# Computed Effects of Substitutions in a Minibinder Against a Hexapeptide Repeat Protein

The target was a transferase family hexapeptide repeat protein from Bogoriellaceae, possibly one domain of a longer chain. Such proteins typically fold as a left-handed β-helix. All structures and binding outcomes below were computed, not measured.

Target sequence: MRRKKNYIEFDDDNGVTRRYYRHPNGGGLVEASATVDPEAYVSPNAYIDPGARVHARAVIGAGAWIDRDAQIGPGARIGDRAHVGASAIVSPRAVIGKRATIGAQARIGERVEVIADDVVPEGFTIEVQDGDNPARSVRQRVGADASRAA

Starting binder, 91 residues: MSEEEKREDVQQEVIKQKLRIRYLMKKEKLSKELYDEIFDLLEEVEERRDIEEMLDLAKEAMDFVKENEFSSKIVSYVLDIIDKIEEKIEE

Structure prediction before any mutation:
């Protein structure tokens, strides 16, 4: 009997060697440089890419793709086959619908619900606009270069 | 090599090639619909317990990629799966 490796290794199309490990809670694939809390659930066909961070009690759906350096806040739910783009931030308890695409560097606010199949553009911030009803999701662009205005 | 070990080697190859396809998707204009469909097909290969059924399904995946104008790299990744399965059948 051969000893089984606890990781999958491959060369990507740029010749860079990548290594993915099975996350104990759910069995999803986690790249060696990503940080995934033991209490987070990562479905078997989900992928957590380099530098991503997945916090406690987050639930990552089957086939979901958490791209490089993305952050998934505590208790957030990422729907099946959703794509959270590079460096995007999904705040605590936010819900990302099935097959939704969160653009690179987008920010999804606490308890925001992004509906299935929706596309949040790169750099957009989505927050609950009316302040007191967390069951409603509100898409709103916040000025893309506000930090530069200072 | 036991039949279970052969099946596991094939499953590991499928997972590897799925990862390679994922990385290539960032550079190619592969639609999300086609991506989801090829991944559904490859997951069916992974789920089979019989290595010869895996071969039949991998050949269906190959037909799909050829019919839908996937890049030659993606075609080669699927071919690598077929080659691995055929290798394990011959062992």
């Amino acid at each position: 009997m051969r000893r089984k490796k606890n990781y999958i290794e491959f060369d990507d199309d740029n010749g860079v060697t990548r290594r993915y490990y099975r996350h104990p809670n759910g069995g999803g694939l986690v790249e060696a440089s990503a940080t995934v809390d033991p209490e987070a659930y990562v479905s078997p066909n989900a992928y957590i890419d380099p530098g991503a961070r997945v916090h406690a009690r987050a639930v990552i759906g089957a086939g979901a793709w958490i791209d490089r350096d993305a952050q998934i806040g505590p208790g957030a739910r990422i729907g099946d086959r959703a794509h959270v783009g590079a460096s995007a931030i999904v705040s605590p308890r936010a819900v990302i619908g099935k097959r939704a695409t969160i653009g690179a560097q987008a920010r999804i606010g606490e308890r925001v619900e992004v509906i299935a199949d929706d596309v949040v553009p790169e750099g957009f911030t989505i927050e609950v606009q009316d302040g007191d009803n967390p069951a409603r999701s509100v898409r709103q662009r916040v000025g893309a270069d506000a930090s530069r205005a200072a | 090599m036991s039949e279970e070990e052969k099946r596991e080697d094939v499953q590991q190859e499928v997972i590897k090639q799925k990862l390679r396809i994922r990385y290539l998707m960032k550079k190619e204009k592969l639609s999300k619909e086609l991506y989801d469909e090829i991944f559904d097909l490859l997951e069916e290969v992974e789920e089979r317990r019989d290595i010869e059924e895996m071969l039949d399904l991998a050949k269906e995946a190959m037909d799909f990629v050829k019919e839908n104008e996937f890049s030659s790299k993606i075609v080669s990744y699927v071919l690598d799966i077929i080659d691995k399965i055929e290798e394990k059948i011959e062992e």

The target site combined strands and loops. Its strands presented Ile8, Phe10, Tyr20, Leu29 and Tyr47, a largely hydrophobic and aromatic surface. The surrounding loops supplied Trp65, the acids Asp13, Asp49 and Asp67, and the bases Arg2 and Arg81. The starting binder covered this site mainly with helices 1 and 2, and it served as the first incumbent.

## 1. E5K + E8Q + K18M + R20F

All four substitutions fell on binder helix 1. Glu5 touched target Met1 and Arg2 lightly, Glu8 brushed Lys4, Lys18 grazed Asn45 and Tyr47, and Arg20 lay against Phe10.

The reading on this set was a probable large loss in predicted affinity, and the incumbent stayed. The variant could not be placed reliably, so its contacts are unknown. Lysine at position 5 may have repelled target Arg2.

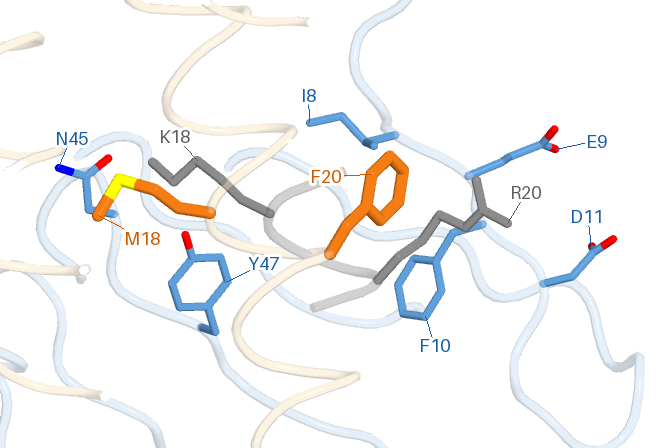
Close-up of R20F and K18M near target Phe10, Asn45 and Tyr47, with old side chains gray, new ones orange and target residues blue. Each close-up shows one of several predicted models, with close polar atoms joined by dashes; the discussion ignores those that don't recur across predictions.

## 2. D9W + L19Y + E43T

On helix 1, Asp9 formed a salt bridge with target Arg2, and Leu19 sat among Ile8, Phe10, Tyr20 and Tyr47. On helix 2, Glu43 contacted Asn45, with a hydrogen bond, and paired with Arg81.

Following these substitutions, the modelled complex showed strongly impaired binding; the incumbent stayed. Trp9 found no stable partner, Tyr19 gave up Ile8 and Tyr47, and Thr43 kept only Asn45. The loss of two charge pairs probably contributed.

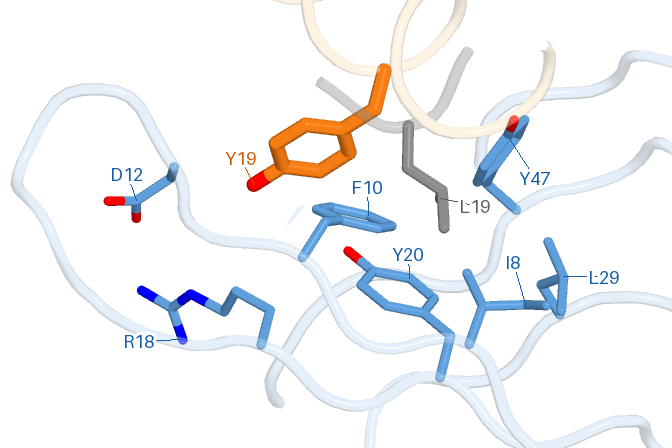
Close-up of L19Y with target Ile8, Phe10, Tyr20 and Tyr47.

## 3. E8G + L19Y + D40R

Glu8 brushed target Lys4, Leu19 occupied the same hydrophobic patch as before, and Asp40 on helix 2 formed a salt bridge with Arg81.

The predicted consequence for complex formation was a large loss, and the incumbent stayed. The binder shifted on the target. Tyr19 again lost Ile8 and Tyr47, while binder Tyr23 lost its hydrogen bond to Tyr20. Arg40 still touched Arg81, but like charges there were probably unfavorable.

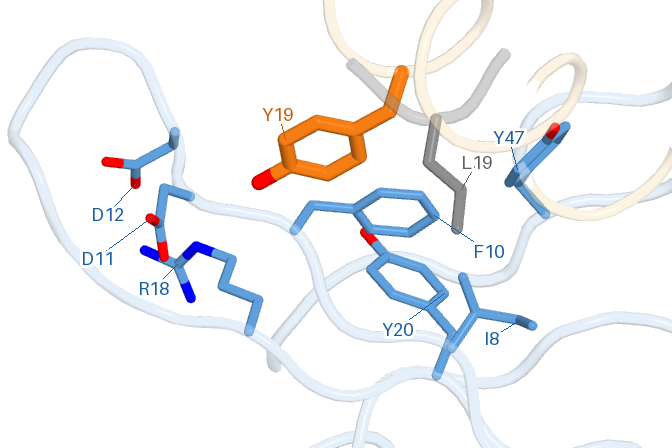
Close-up of L19Y with target Ile8, Phe10, Asp12 and Tyr20.

## 4. I15T + F70L + Y77L

Ile15 on helix 1 rested on target Ile8. Phe70, in a binder loop, had no stable target contact, and Tyr77 on helix 4 only grazed Asp13.

The reading was a probable gain in predicted affinity, and all three substitutions were carried forward. Thr15 kept its contact with Ile8, Leu70 remained without one, and Leu77 lost the slight touch on Asp13. Binder Met25 also left Trp65. These contacts do not explain the gain.

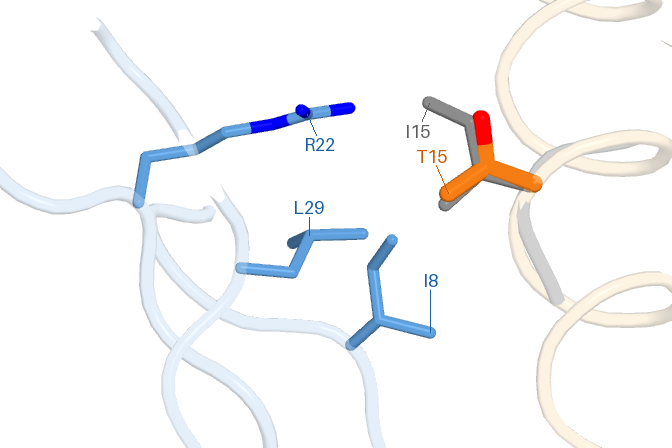
Close-up of I15T with target Ile8, Arg22 and Leu29.

## 5. R22L + Y23F + L24F

All three positions were on helix 1. Arg22 lay against target Tyr47 and Trp65 and paired with Asp49. Tyr23 contacted Phe10, Asp12, Arg18 and Tyr20, with a hydrogen bond to Tyr20. Leu24 lay against Asp13.

Following the substitutions, the modelled complex showed impaired binding, and the incumbent stayed. Leu22 kept both aromatic contacts but not the salt bridge. Phe23 lost Phe10 and Tyr20, and Phe24 barely reached Asp13. Removing the polar groups at positions 22 and 23 was a likely cost.

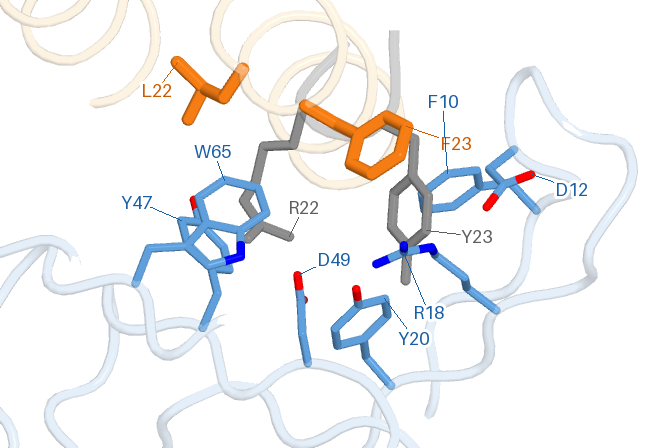
Close-up of Y23F and R22L with target Tyr20, Tyr47, Asp49 and Trp65.

## 6. R22Q + F39L + D40K

Arg22 had the contacts just described. On helix 2, Phe39 lightly touched target Tyr47 and Arg81, and Asp40 paired with Arg81.

The predicted consequence for complex formation was a large loss; the incumbent stayed. Gln22 still lay against Tyr47 and Trp65, Leu39 had no stable contact, and Lys40 touched Arg81 without a salt bridge. The lost charge pairing at positions 22 and 40 probably mattered.

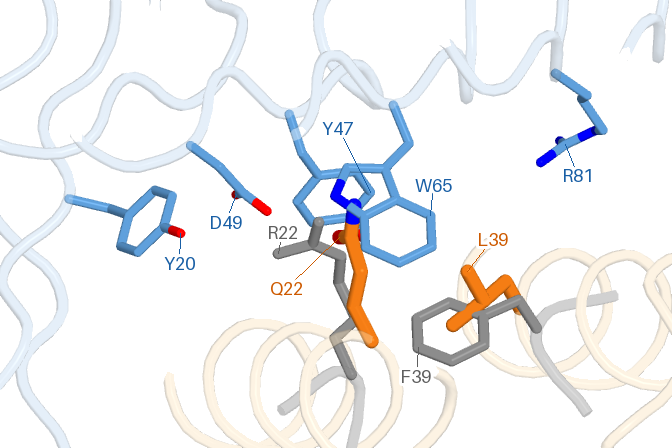
Close-up of R22Q and F39L with target Tyr47, Asp49, Trp65 and Arg81.

## 7. D9I + T15I + Y23S

In the incumbent, Asp9 had no stable target contact, Thr15 rested on target Ile8, and Tyr23 held its aromatic cluster and the hydrogen bond to Tyr20.

The reading was a probable large loss in predicted affinity, and the incumbent stayed. Ile9 gained nothing, Ile15 kept Ile8, and Ser23 only grazed Asp13. Serine was probably too small to replace tyrosine's contacts.

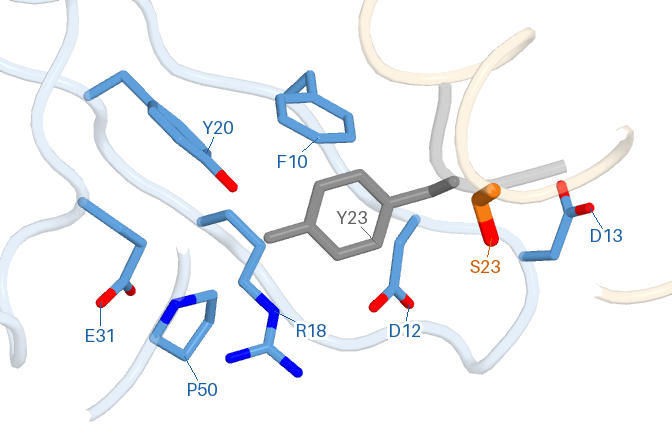
Close-up of Y23S with target Phe10, Asp12, Arg18 and Tyr20.

## 8. Q12Y + R20E + Y23R

Gln12 had no stable target contact, Arg20 lay against Phe10, and Tyr23 retained its full set of contacts.

Following the substitutions, the modelled complex showed strongly impaired binding, and the incumbent stayed. Tyr12 gained Ile8 and Glu20 kept Phe10, but Arg23 kept only Phe10 and Asp12. Arginine lacks an aromatic ring and would have placed positive charge near target Arg18, a plausible reason for the loss.

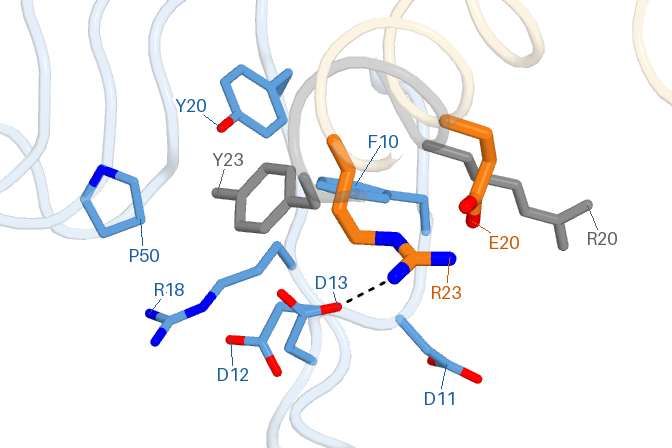
Close-up of Y23R and R20E with target Phe10, Asp12, Arg18 and Tyr20.

## 9. E8L + K16P + K27M

Glu8 had no stable target contact. Lys16 lay against target Ile8 and Phe10, while Lys27 paired with Asp13 and hydrogen-bonded to Asn14.

The predicted consequence for complex formation was a large loss, and the incumbent stayed. No reliable placement emerged, leaving the new contacts unknown. Proline commonly disrupts helices, so K16P may have contributed.

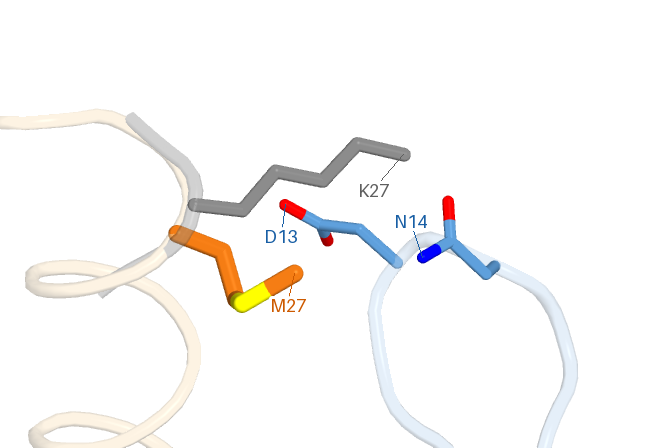
Close-up of K27M with target Asp13 and Asn14.

## 10. E8D + Y23L + L24N

Glu8 again started without a stable contact, Tyr23 held its usual cluster, and Leu24 lay against target Asp13.

The reading was a probable loss in predicted affinity, and the incumbent stayed. Asp8 formed salt bridges with Arg2 and Lys4, and Asn24 hydrogen-bonded to Asp13, but Leu23 kept only Phe10. Binder Lys26 also lost Asp49 and Trp65. The new polar contacts apparently did not compensate for tyrosine's lost ring and hydroxyl.

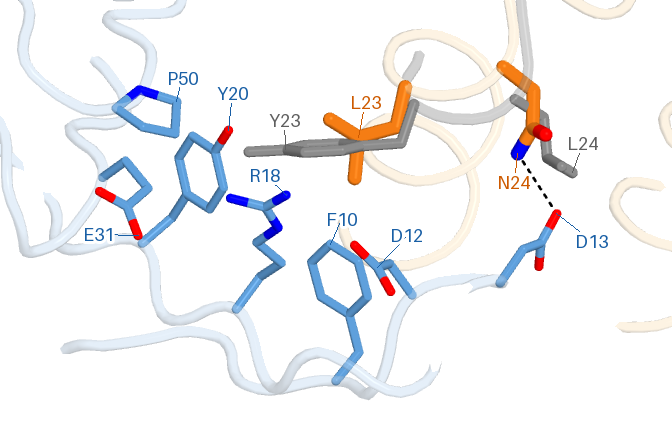
Close-up of Y23L and L24N with target Phe10, Asp13, Arg18 and Tyr20.

## 11. E8K + L19S + R22Y + K27R

Glu8 lacked a stable contact. Leu19 filled the patch formed by target Ile8, Phe10, Tyr20, Leu29 and Tyr47, Arg22 paired with Asp49, and Lys27 paired with Asp13.

Following the substitutions, the modelled complex showed strongly impaired binding, and the incumbent stayed. The variant had no dependable pose. Small, polar serine was probably a poor replacement for leucine in a hydrophobic patch.

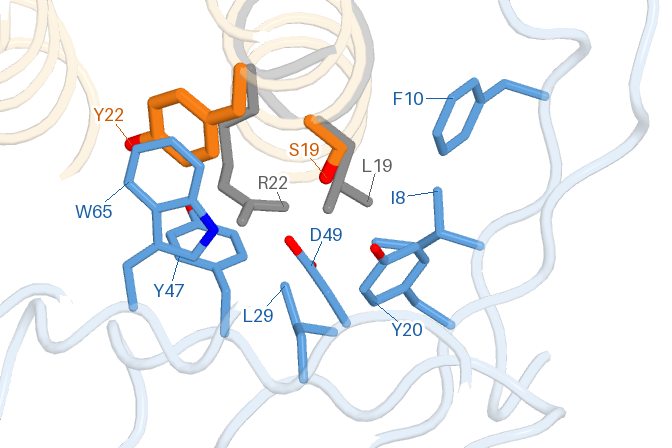
Close-up of L19S and R22Y, laid onto the earlier design's pose, with target Ile8, Phe10, Tyr47 and Asp49.

## 12. M1A + K16Y + K18L + D36S

Met1 had no stable target contact. Lys16 lay against target Ile8 and Phe10, Lys18 grazed Asn45 and Tyr47, and Asp36 on helix 2 brushed Arg81.

The predicted consequence for complex formation was a large loss; the incumbent stayed. Tyr16 and Leu18 kept their predecessors' contacts, and Ser36 hydrogen-bonded to Arg81. Elsewhere, binder Arg20 lost Phe10, and Tyr23 lost packing against Arg18 and Tyr20. The bulkier Tyr16 may have disturbed these neighbors.

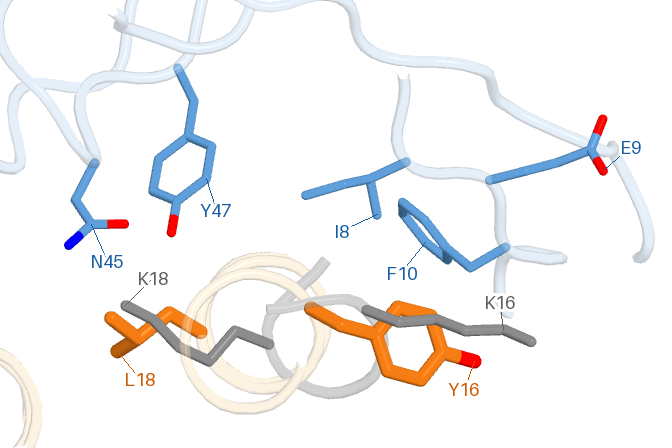
Close-up of K16Y and K18L with target Ile8, Phe10, Asn45 and Tyr47.

## 13. R7I + Q12R + F39L + E47A

Arg7, Gln12 and Glu47 had no stable target contacts, and Phe39 only touched target Tyr47 and Arg81 lightly.

The reading was a probable gain in predicted affinity, and all four substitutions were carried forward. Arg12 hydrogen-bonded to the backbone of Tyr7 and lay against Ile8, while Leu39 settled on Tyr47. The gain came despite Glu43 losing its salt bridge with Arg81. Arginine's long, polar side chain may have helped at position 12.

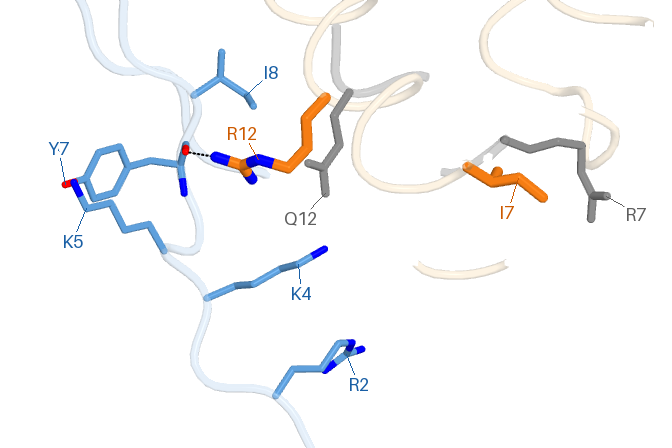
Close-up of Q12R and R7I with target Arg2, Lys5, Tyr7 and Ile8.

## 14. R48S + R49N + E91A

All three residues lay in binder loops without stable target contacts.

Following the substitutions, the modelled complex showed essentially unchanged binding, and the incumbent stayed. The new residues also made no stable contacts. Their distance from the interface probably explains the small effect.

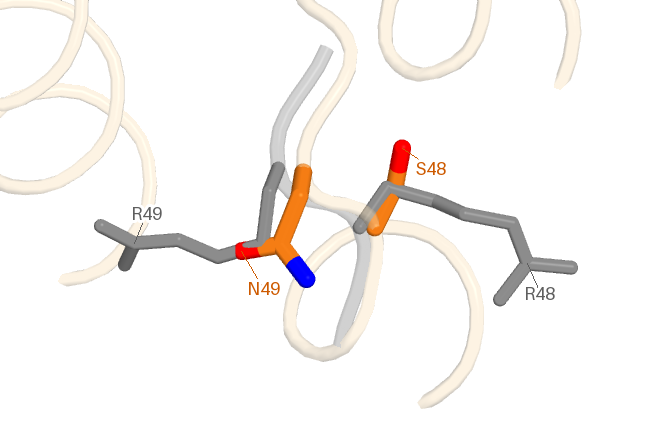
Close-up of R48S and R49N, with no target residue close enough to be drawn.

## 15. K16R + R22Y + Y23L + K26I

Lys16 lay against target Ile8 and Phe10, Arg22 paired with Asp49, and Tyr23 held its aromatic cluster. Lys26 paired with Asp49 and Asp67 and lay against Trp65.

The predicted consequence for complex formation was a large loss, and the incumbent stayed. No trustworthy pose was obtained. Removing positive charge at positions 22 and 26 probably left the target acids poorly matched.

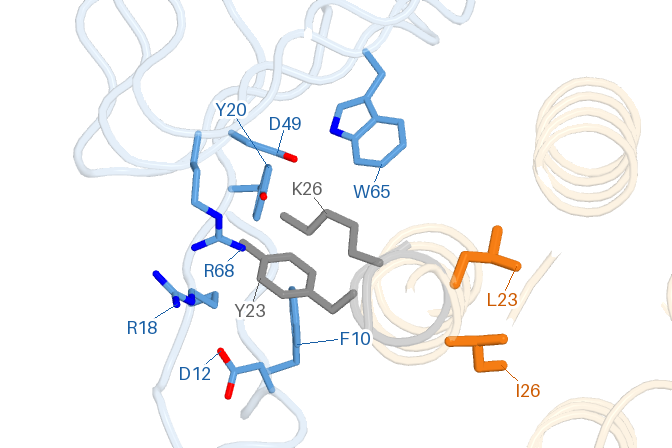
Close-up of Y23L and K26I, laid onto the earlier design's pose, with target Tyr20, Asp49, Trp65 and Arg68.

## 16. K32W + Y35M + D40E + I85A

On helix 2, Lys32 hydrogen-bonded to the backbone of target Arg81 and lay against His83, Tyr35 contacted Trp65, and Asp40 paired with Arg81. Ile85 on helix 4 had no stable contact.

The reading was a probable gain in predicted affinity, and all four substitutions were carried forward. Trp32 lay against Trp65 and His83, Met35 kept Trp65, and Glu40 kept the salt bridge while also packing against Arg81. Tryptophan's broad aromatic surface probably suited its new neighbors.

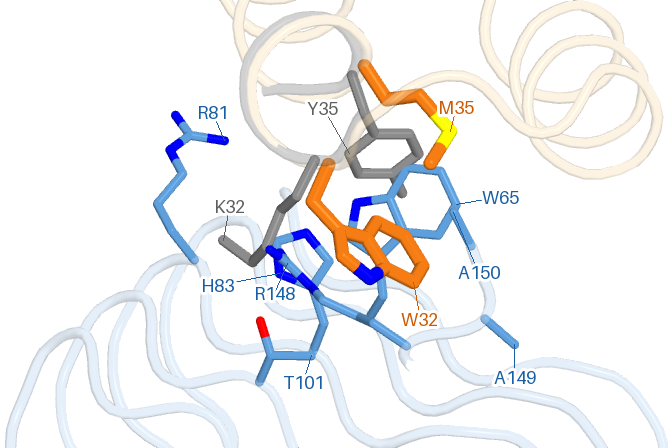
Close-up of K32W and Y35M with target Trp65, Arg81, His83 and Thr101.

## 17. K26E + L30M + L39V + E43D

Lys26 paired with target Asp49 and Asp67 and contacted Trp65. Leu30 had no stable contact, Leu39 lay against Tyr47 and Trp65, and Glu43 contacted Asn45 and paired with Arg81.

Following the substitutions, the modelled complex showed impaired binding, and the incumbent stayed. Glu26 paired with Arg68 instead, Val39 lost Trp65, and Asp43 lost Arg81. Negative charge at position 26, near two target acids, was a likely cost.

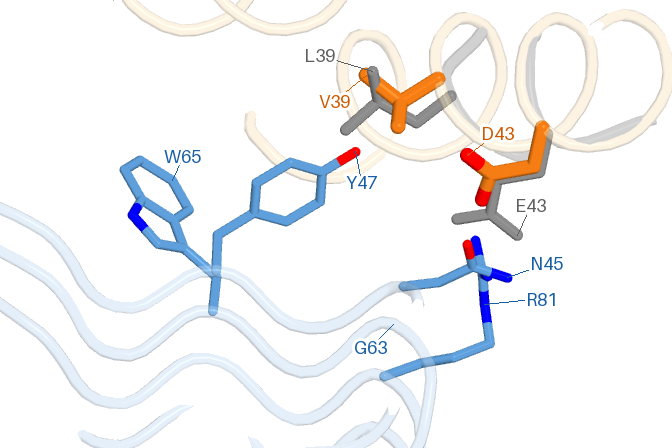
Close-up of E43D and L39V with target Asn45, Tyr47, Trp65 and Arg81.

## The final design

The best design was the incumbent from round 16, carrying the substitutions of rounds 4, 13 and 16. Its predicted improvement over the starting binder was large.

Final binder sequence: MSEEEKIEDVQREVTKQKLRIRYLMKKEKLSWELMDEILELLEEVEARRDIEEMLDLAKEAMDFVKENELSSKIVSLVLDIIDKAEEKIEE

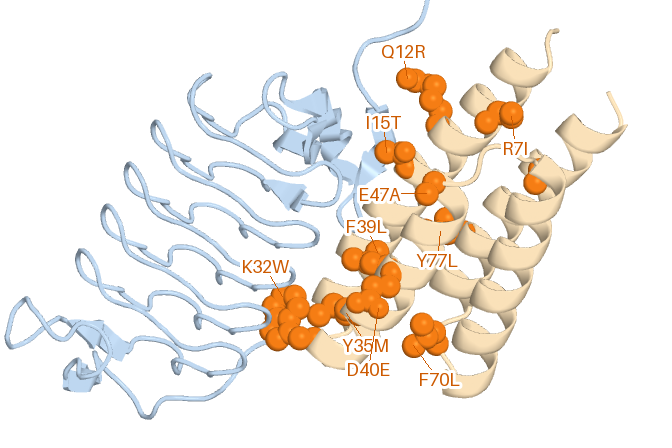
The whole final complex, with the target pale blue, the binder pale orange and the side chains that differ from the start shown as orange spheres.

## What this target wants from a binder

The predictions favored a hydrophobic core on helix 1 flanked by matched charges. Leu19 suited the Ile8, Phe10 and Tyr47 patch; tyrosine and serine there appeared only in losing sets. Tyr23 combined aromatic contact with a hydrogen bond to Tyr20, and every set replacing it lost predicted affinity.

Positive side chains at positions 22, 26 and 27 faced target acids. Arginine at 22 and lysine at 26 are the safer choices; at 27, even the arginine variant fell in a losing set. Position 12 favored arginine over tyrosine, with the same caution about combined changes.

On helix 2, position 40 needed an acid facing Arg81: lysine and arginine accompanied large losses, while glutamate belonged to a winning set. Glutamate at 43 could also pair with Arg81, though that contact was not always present. Trp32, Met35 and Leu39 suited the surface around Trp65, His83 and Tyr47.

The predictions advise against reversing charge beside Arg81 or the acidic loops, shrinking residues 19 or 23, and placing proline within helix 1. Because substitutions were always tested together, their individual contributions remain uncertain.